# A nanobody against ribosomal protein uL18

A phenylalanine on a β-strand, ringed by polar side chains, was the landmark of this site on uL18, a protein of the bacterial large ribosomal subunit. All structures and outcomes here were computed rather than measured, and real binding may differ.

Target sequence: MNKKKRGRDRRKFRVRKKVAGSKERPRMSVFRSLNHMTVQFIDDDTGTTLAAVSTCEKDLASMKGRTACVGAKRVGELAAERAKAKGIEKVVFDRNGYRYHGRIKSLADAAREKGLQF

Starting nanobody: QVQLVESGGGLVQAGGSLRLSCAASGSTIKDNFVGWYRQAPGKQRELVAAIEGEGATFYADSVKGRFTISRDNAKNTVYLQMNSLKPGDTAVYYCNLPVISSGEVKSYWGQGTQVTVSS

This is the structural model for those sequences.
């Protein structure tokens, strides 16, 4: 009986990347530049964006702290509000290779506080 | 009505170069984020390069130093210069324009252009 081989095979398959989004659990994709942040909720099955937020929007472009963590917090809050207005509650977080700290972390923490699950 | 048309793809040998174009109509690219994504068979679309309204750029680690994104506002077109191409760069390349107005976002995607890198 080869119990150990079965366990290793399962661990191998669990290492495979799983970041694809769906309509039920969209991919929350975050882009960050020096000056701006953009969040898109992507349905990877259809190649469409279901909701989004960008600091390039008129009301956000002039906000206090736009390039700092306080601005990222506001973006995360608004992202969660818009996603939930579209019936989105669960997402797959995709930081596009950015480290999970600073503005990225502030955005993610705020989105979780507003009820997005990831 | 916003349309994005990608062009410039094709077959190229490893080490070669291609320049992709994304021509936009129905909306300006001047003040907007424009991203280049790629999708290999059986994989999700991944962001490889982006340029935003003030001109700041992003590159995925896998293409940094090899790919350059730029735009020509007069032609309403975004370019992706791809140098030192590798077989792993083989994919359909899509451009993306998320247009934001009044708290709503409509995100537009082109139909894609195939890039095939042979060894």
């Amino acid at each position: 009986m080869n119990k150990k081989k079965r366990g290793r095979d399962r661990r191998k398959f669990r290492v495979r990347k799983k970041v694809a989004g769906s309509k039920e659990r969209p991919r929350m994709s975050v882009f960050r530049s020096l000056n701006h942040m953009t969040v898109q909720f992507i349905d990877d099955d259809t190649g469409t964006t279901l909701a989004a937020v960008s600091t390039c929007e008129k009301d956000l472009a002039s906000m206090k702290g736009r390039t700092a963590c306080v601005g990222a917090k506001r973006v995360g809050e608004l992202a969660a509000e818009r996603a939930k207005a579209k019936g989105i509650e669960k997402v797959v977080f995709d930081r596009n290779g950015y480290r999970y700290h600073g503005r990225i972390k502030s955005l993610a923490d705020a989105a979780r506080e507003k009820g997005l699950q990831f | 009505q916003v349309q994005l048309v990608e062009s410039g793809g094709g077959l190229v040998q490893a080490g070669g170069s291609l320049r992709l174009s994304c021509a936009a109509s129905g909306s300006t690219i001047k003040d907007n984020f424009v991203g280049w994504y790629r999708q290999a068979p059986g994989k999700q679309r991944e962001l490889v390069a982006a340029i935003e309204g003030e001109g700041a750029t992003f590159y995925a680690d896998s293409v940094k130093g090899r790919f350059t994104i730029s735009r020509d506002n007069a032609k309403n077109t975004v370019y992706l210069q791809m140098n030192s191409l590798k077989p792993g760069d083989t994919a359909v390349y899509y451009c993306n324009l998320p247009v934001i107005s009044s708290g709503e976002v409509k995100s537009y995607w082109g139909q894609g252009t195939q890039v095939t890198v042979s060894s």

Numbering ran sequentially along each chain, without an antibody scheme. In the starting model, the target's Phe31 lay against binder Phe33 from CDR1 and Ala50, Glu52 and Phe58 from CDR2. The target's Gln40 formed hydrogen bonds with binder Tyr37 from the framework and Asn96 and Ser107 from CDR3. Every mutation was in the binder, and each variant was compared with the baseline, the best design up to that point.

## Phe58Met/Val105Ala

Binder Phe58 rested against target Phe31 and Tyr98, and Val105 in CDR3 against target Ala52. Where Phe58Met/Val105Ala was made, predicted affinity climbed, and the variant became the baseline.

Met58 kept both aromatic partners, while Ala105 only grazed target Ala52 and Arg82. Flexible methionine may have fitted the rings more easily, but neither mutation was tested alone.

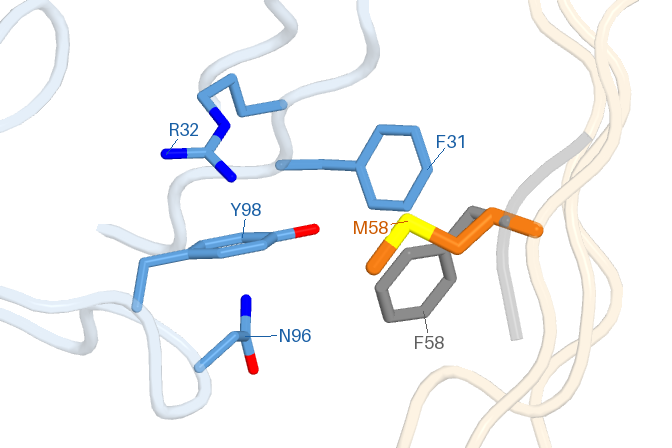
Phe58Met, with the old side chain in gray, the new one in orange, and target Phe31, Arg32, Asn96 and Tyr98 in blue. In every panel, a dashed line is a polar contact in that particular model; only those that persist from model to model count as bonds in the text.

## Glu52Asp/Ile100Thr

Binder Glu52 hydrogen-bonded to target Ser33 and touched His36, while Ile100 in CDR3 leaned on target Glu57. The predicted consequence of Glu52Asp/Ile100Thr was strengthened binding, and both were carried forward.

Asp52 kept those contacts and added a hydrogen bond to target Asn35, whereas Thr100 had no lasting partner. Binder Phe33 gained contact with target Ser33, His36 and Met37. The shorter acid plausibly suited this polar patch, although its share of the gain was not isolated.

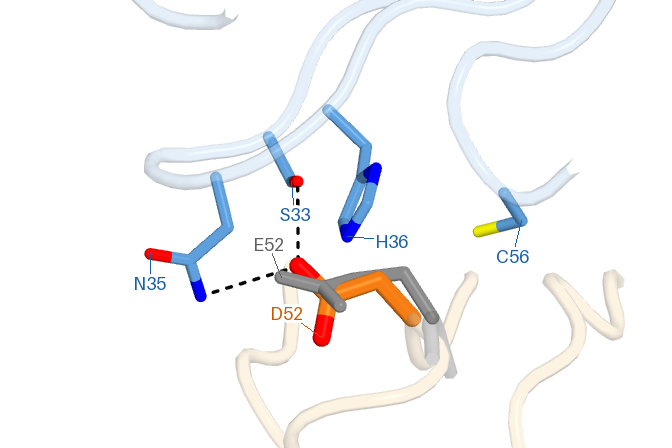
Glu52Asp beside target Ser33, Asn35, His36 and Cys56.

## Val99Gly

Val99 in CDR3 lay across target Ala52, Val53, Ser54 and Glu57. Val99Gly was expected to weaken the complex, and the baseline stood.

Gly99 merely brushed target Ala52, and neighboring binder Pro98 lost contact with target Thr38. Removing the branched side chain probably left a gap and loosened the loop.

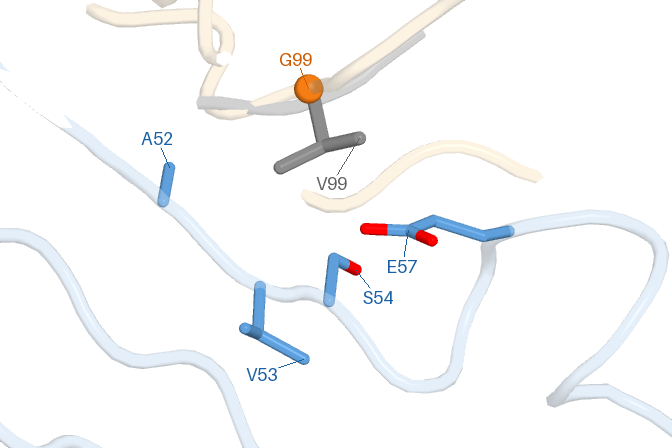
Val99Gly with target Ala52, Val53, Ser54 and Glu57.

## Gly53Tyr

Gly53 in CDR2 made only glancing contact with target Cys56. Built from the baseline, the Gly53Tyr variant was predicted to be much the weaker binder and was dropped.

Tyr53 touched target His36 and Cys56 and hydrogen-bonded to the histidine, but binder Phe33 lost target Ser33, His36 and Met37. The bulky ring may have won its own contacts by disturbing others.

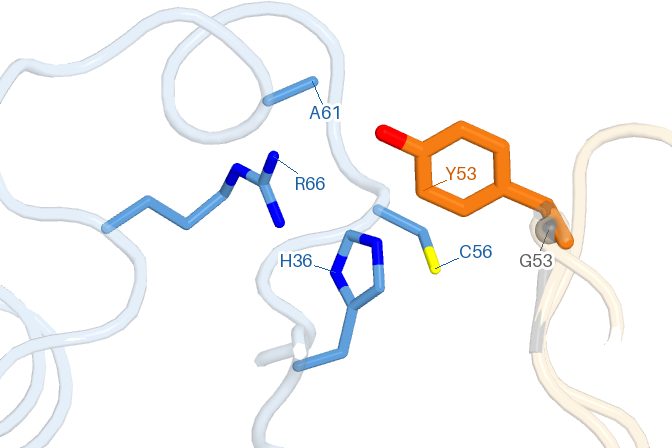
Gly53Tyr near target His36, Cys56, Ala61 and Arg66.

## Pro98Lys

Pro98 in CDR3 sat on the target strand bearing Thr38 and Gln40. Against the baseline, the Pro98Lys variant lost heavily on predicted affinity and was set aside.

The nanobody could no longer be placed reliably, leaving no new contacts to inspect. One likely difficulty was the cost of burying a charge against the sheet.

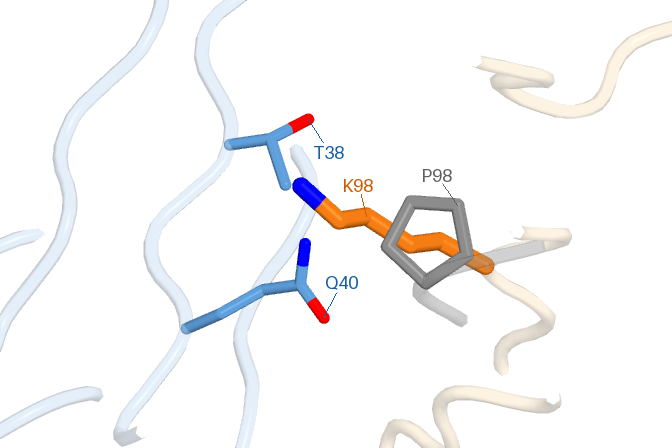
Pro98Lys laid onto the earlier design's pose, with target Thr38 and Gln40.

## Asp31Gly/Asp52Leu

Asp31 in CDR1 skimmed target Cys56, and binder Asp52 hydrogen-bonded to target Ser33 and Asn35 while touching His36. When Asp31Gly/Asp52Leu was applied, computed binding went down sharply, and neither mutation was kept.

No dependable arrangement of the complex emerged. Leucine's side chain could not supply aspartate's hydrogen bonds, a plausible cause, although glycine might also have unsettled CDR1.

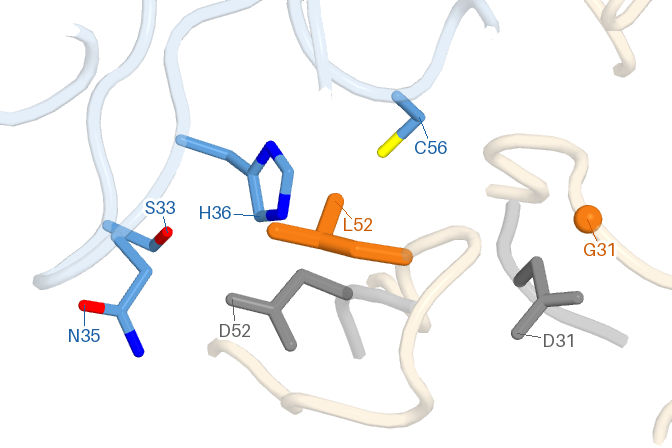
Asp31Gly/Asp52Leu with target Ser33, Asn35, His36 and Cys56.

## Tyr59Phe/Asn96Gly

Tyr59 in CDR2 had no consistent target partner, whereas binder Asn96 hydrogen-bonded to target Gln40. Where Tyr59Phe/Asn96Gly was made, predicted affinity fell steeply, so the baseline remained.

Neither new residue held the target, and binder Phe33 parted from target Ser33, His36 and Met37. New hydrogen bonds to the target backbone at Val19 and Lys58 did not compensate. The missing bond to Gln40 was the likelier cause, though the mutations were not separated.

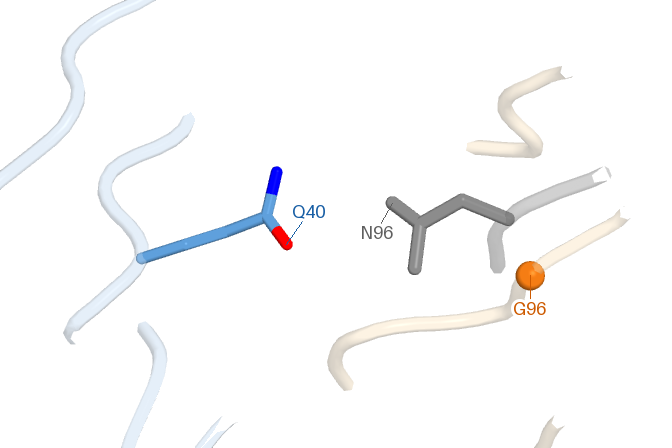
Asn96Gly opposite target Gln40.

## Asp52Asn

Binder Asp52, hydrogen-bonded to target Ser33 and Asn35, was exchanged for its amide. The predicted consequence of Asp52Asn was greatly weakened binding, and aspartate stayed.

The model found no trustworthy placement for this variant. Since asparagine nearly matched aspartate in shape, the result suggested that the charge, or having two hydrogen-bond-accepting oxygens, mattered beyond size alone.

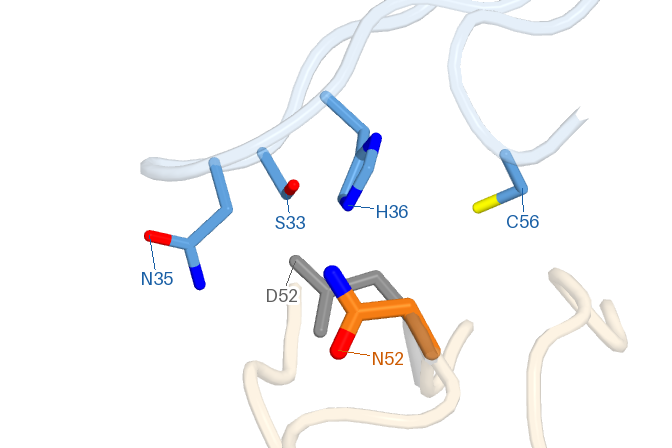
Asp52Asn laid onto the earlier design's pose, with target Ser33, Asn35, His36 and Cys56.

## Pro98Glu

An acid replaced binder Pro98, which had rested on target Thr38 and Gln40. Pro98Glu was expected to weaken the complex severely and was discarded.

As with lysine, the binding geometry became uncertain. Losses with both signs of charge pointed to a position that tolerated charge poorly, or to a loop that depended on proline's rigidity.

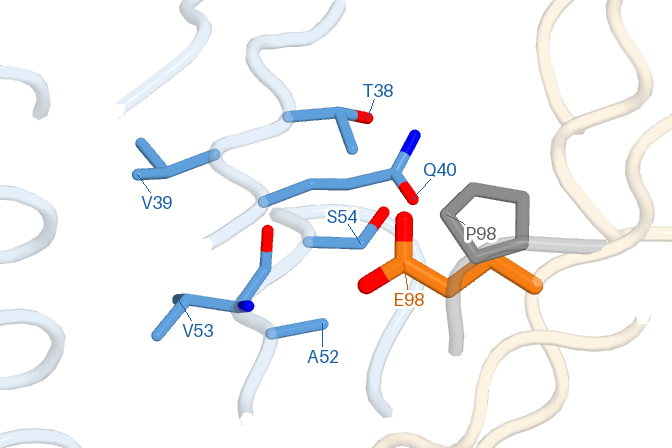
Pro98Glu with target Thr38 to Gln40 and Ala52 to Ser54.

## Asp52Val

Binder Asp52 bridged target Ser33 and Asn35 and lay against His36. The Asp52Val variant, built from the baseline, was modelled as the weaker binder and was not retained.

Val52 touched only target His36, and binder Phe33 lost target Ser33, His36 and Met37. The absent hydrogen bonds probably contributed, but the contacts did not explain why valine cost less than asparagine.

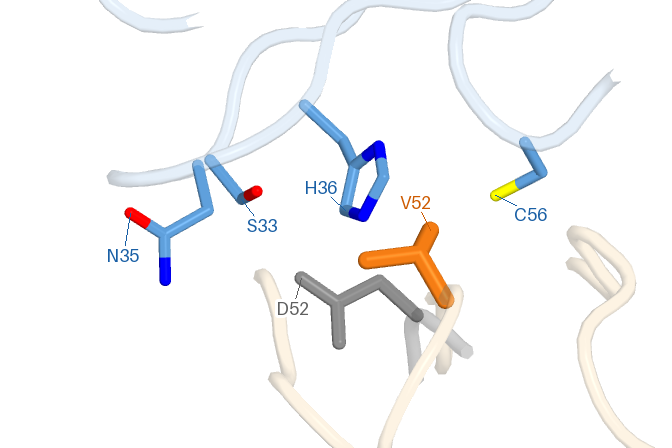
Asp52Val beside target Ser33, Asn35, His36 and Cys56.

## Glu54Tyr/Met58Gly

Glu54 in CDR2 formed a salt bridge with target Arg66 and a hydrogen bond with Asn35. Binder Met58, in this baseline, lightly touched target Arg32 and Tyr98. The Glu54Tyr/Met58Gly variant lost by a wide margin on predicted affinity, and the baseline held.

Tyr54 lay against target Asn35 and His36 without either polar link, and Gly58 scarcely reached target Phe31. Binder Asp52 also lost its bond to Asn35. Disruption of this polar network probably hurt, though removing methionine could have too.

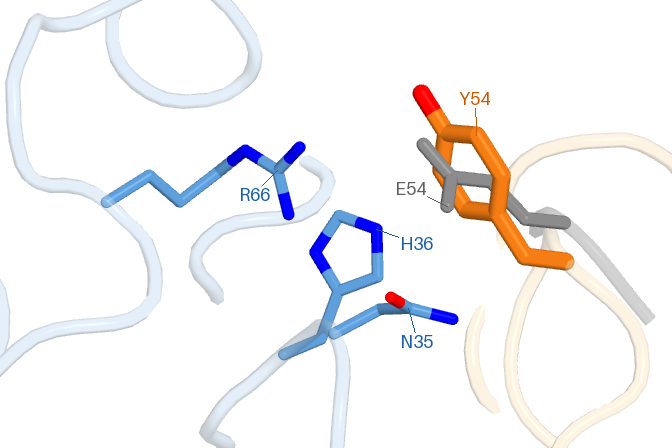
Glu54Tyr with target Asn35, His36 and Arg66.

## Ser107Ala

Ser107 in CDR3 hydrogen-bonded to target Gln40 and Thr49. When Ser107Ala was applied, predicted binding went up, giving a new baseline.

Ala107 stayed against target Thr49 but made neither bond, so the contacts alone did not explain the gain. Perhaps the hydroxyl's bonds had not repaid the cost of stripping away its water.

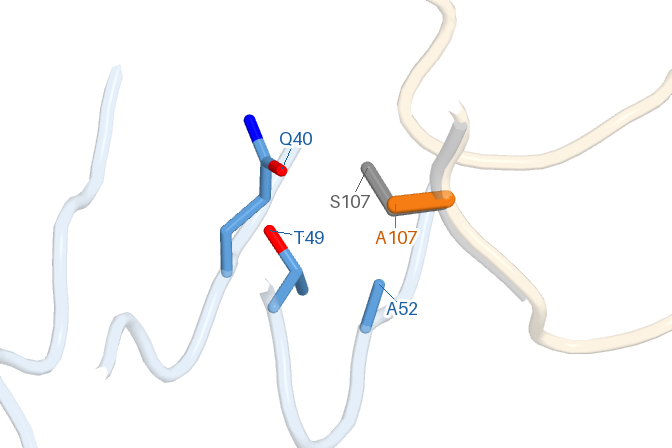
Ser107Ala near target Gln40, Thr49 and Ala52.

## Asp52His/Met58Leu

Binder Asp52 still bonded to target Ser33 and Asn35, and binder Met58 nestled against target Phe31 and Tyr98. Where Asp52His/Met58Leu was made, computed affinity dropped far below the baseline, and the pair was rejected.

Leu58 kept both aromatic partners. His52 touched target Ser33, His36 and Cys56 without hydrogen bonding, and binder Tyr37 lost its bond to target Gln40. Losing the carboxylate fitted the earlier results, although leucine's effect remained unknown.

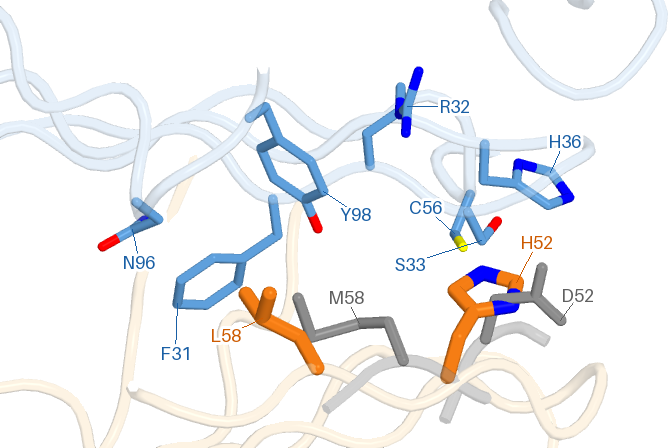
Asp52His/Met58Leu among target residues including Phe31, Ser33, His36, Cys56 and Tyr98.

## Pro98Leu

In this baseline, binder Pro98 touched only target Gln40. The predicted consequence of Pro98Leu was strengthened binding, and leucine joined the baseline.

Leu98 covered both Thr38 and Gln40 of the target. Binder Asp52, Glu54 and Thr100 gained contact with target Phe31, His36 and Cys56, respectively, although binder Phe33 lost some packing. Proline was thus dispensable, and the position seemed to favor nonpolar bulk over charge.

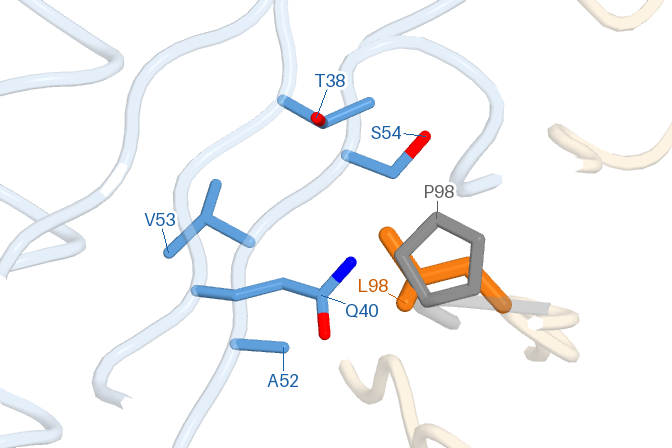
Pro98Leu with target Thr38, Gln40 and Ala52 to Ser54.

## Asp52Gln

Binder Asp52 now touched target Phe31 and His36 and hydrogen-bonded to Ser33. Asp52Gln was expected to weaken the complex and was not adopted.

Gln52 kept both ring contacts but lost the hydrogen bond, and binder Glu54 stopped packing against target Asn35 and His36. A longer, neutral side chain apparently could not stand in for the compact acid.

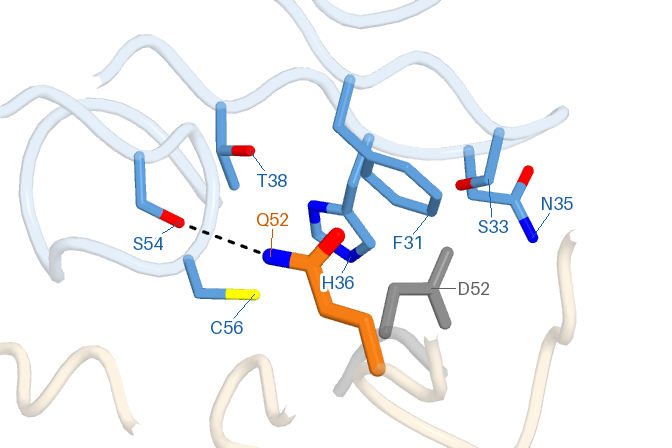
Asp52Gln among target residues including Phe31, Ser33, Asn35 and His36.

## Glu54Arg/Leu98Gln

Binder Glu54 paired with target Arg66, bonded to Asn35 and touched His36, while binder Leu98 covered target Thr38 and Gln40. Built from the baseline, the Glu54Arg/Leu98Gln variant was by far the weaker predicted binder and went no further.

Arg54 brought a positive charge close to target Arg66. Gln98 kept leucine's partners and added a hydrogen bond to target Thr38. Repulsion in place of a salt bridge was the simplest reading, but burying a polar amide might also have contributed.

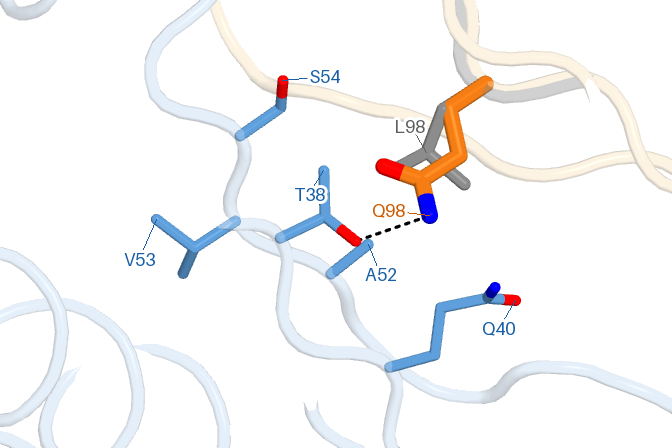
Leu98Gln with target Thr38, Gln40 and Ala52 to Ser54.

## Ala50Phe/Glu104Phe

Binder Ala50 touched target Phe31, and Glu104 in CDR3 hydrogen-bonded through its backbone to target Glu57. Against the baseline, the Ala50Phe/Glu104Phe variant lost on predicted affinity and was left behind.

Both contacts survived, while binder Phe33 gained packing and binder Asp52 lost touch with target Phe31. Crowding around that ring was possible, but the contacts offered no clear explanation.

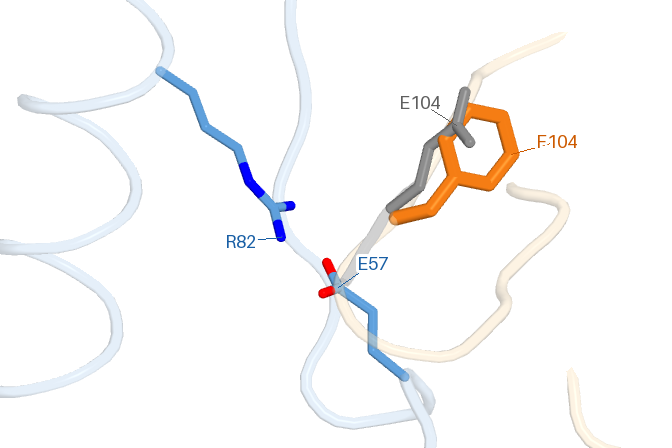
Glu104Phe beside target Glu57 and Arg82.

## The design with Glu52Asp/Phe58Met/Pro98Leu/Ile100Thr/Val105Ala/Ser107Ala

The best design overall was the baseline established by Pro98Leu. It carried these six mutations, had a confidently modelled interface, and was predicted to bind far better than the starting nanobody.

Final sequence: QVQLVESGGGLVQAGGSLRLSCAASGSTIKDNFVGWYRQAPGKQRELVAAIDGEGATMYADSVKGRFTISRDNAKNTVYLQMNSLKPGDTAVYYCNLLVTSSGEAKAYWGQGTQVTVSS

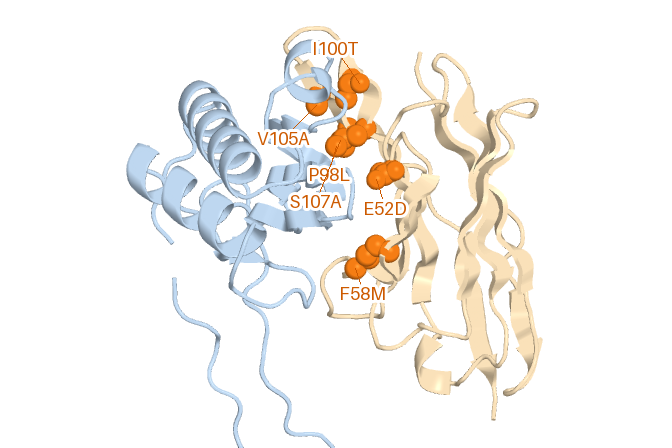
The whole final complex, with the target in pale blue, the binder in pale orange, and side chains that differ from the start as orange spheres.

## What this target wanted from a binder

In CDR2, the predictions favored two acids: Asp52 facing target Ser33 and His36, and Glu54 reaching target Asn35 and Arg66. The evidence for aspartate was firmer, because three single replacements all lost, whereas Glu54 changed only in pairs. Binder Phe33, Ala50 and Met58 supplied nonpolar surroundings for target Phe31.

In CDR3, they favored hydrophobic cover for the target's strands: Leu98 over target Thr38 and Gln40, valine rather than glycine at binder position 99, and a small Ala107 against target Thr49. Binder Asn96 kept a hydrogen bond to target Gln40 that appeared worth preserving. Binder Thr100 and Ala105 both ended against target Glu57, although neither was shown to help alone. Framework residues Gln44, Arg45, Leu47 and Trp109 extended the interface but were never varied.

The predictions argued against either charge at binder position 98, anything tried in place of aspartate at 52, a bulky ring at 53 and, less certainly, a positive charge at 54. They tended to favor preserving the acidic CDR2 contacts and close nonpolar packing over simply adding hydrogen bonds.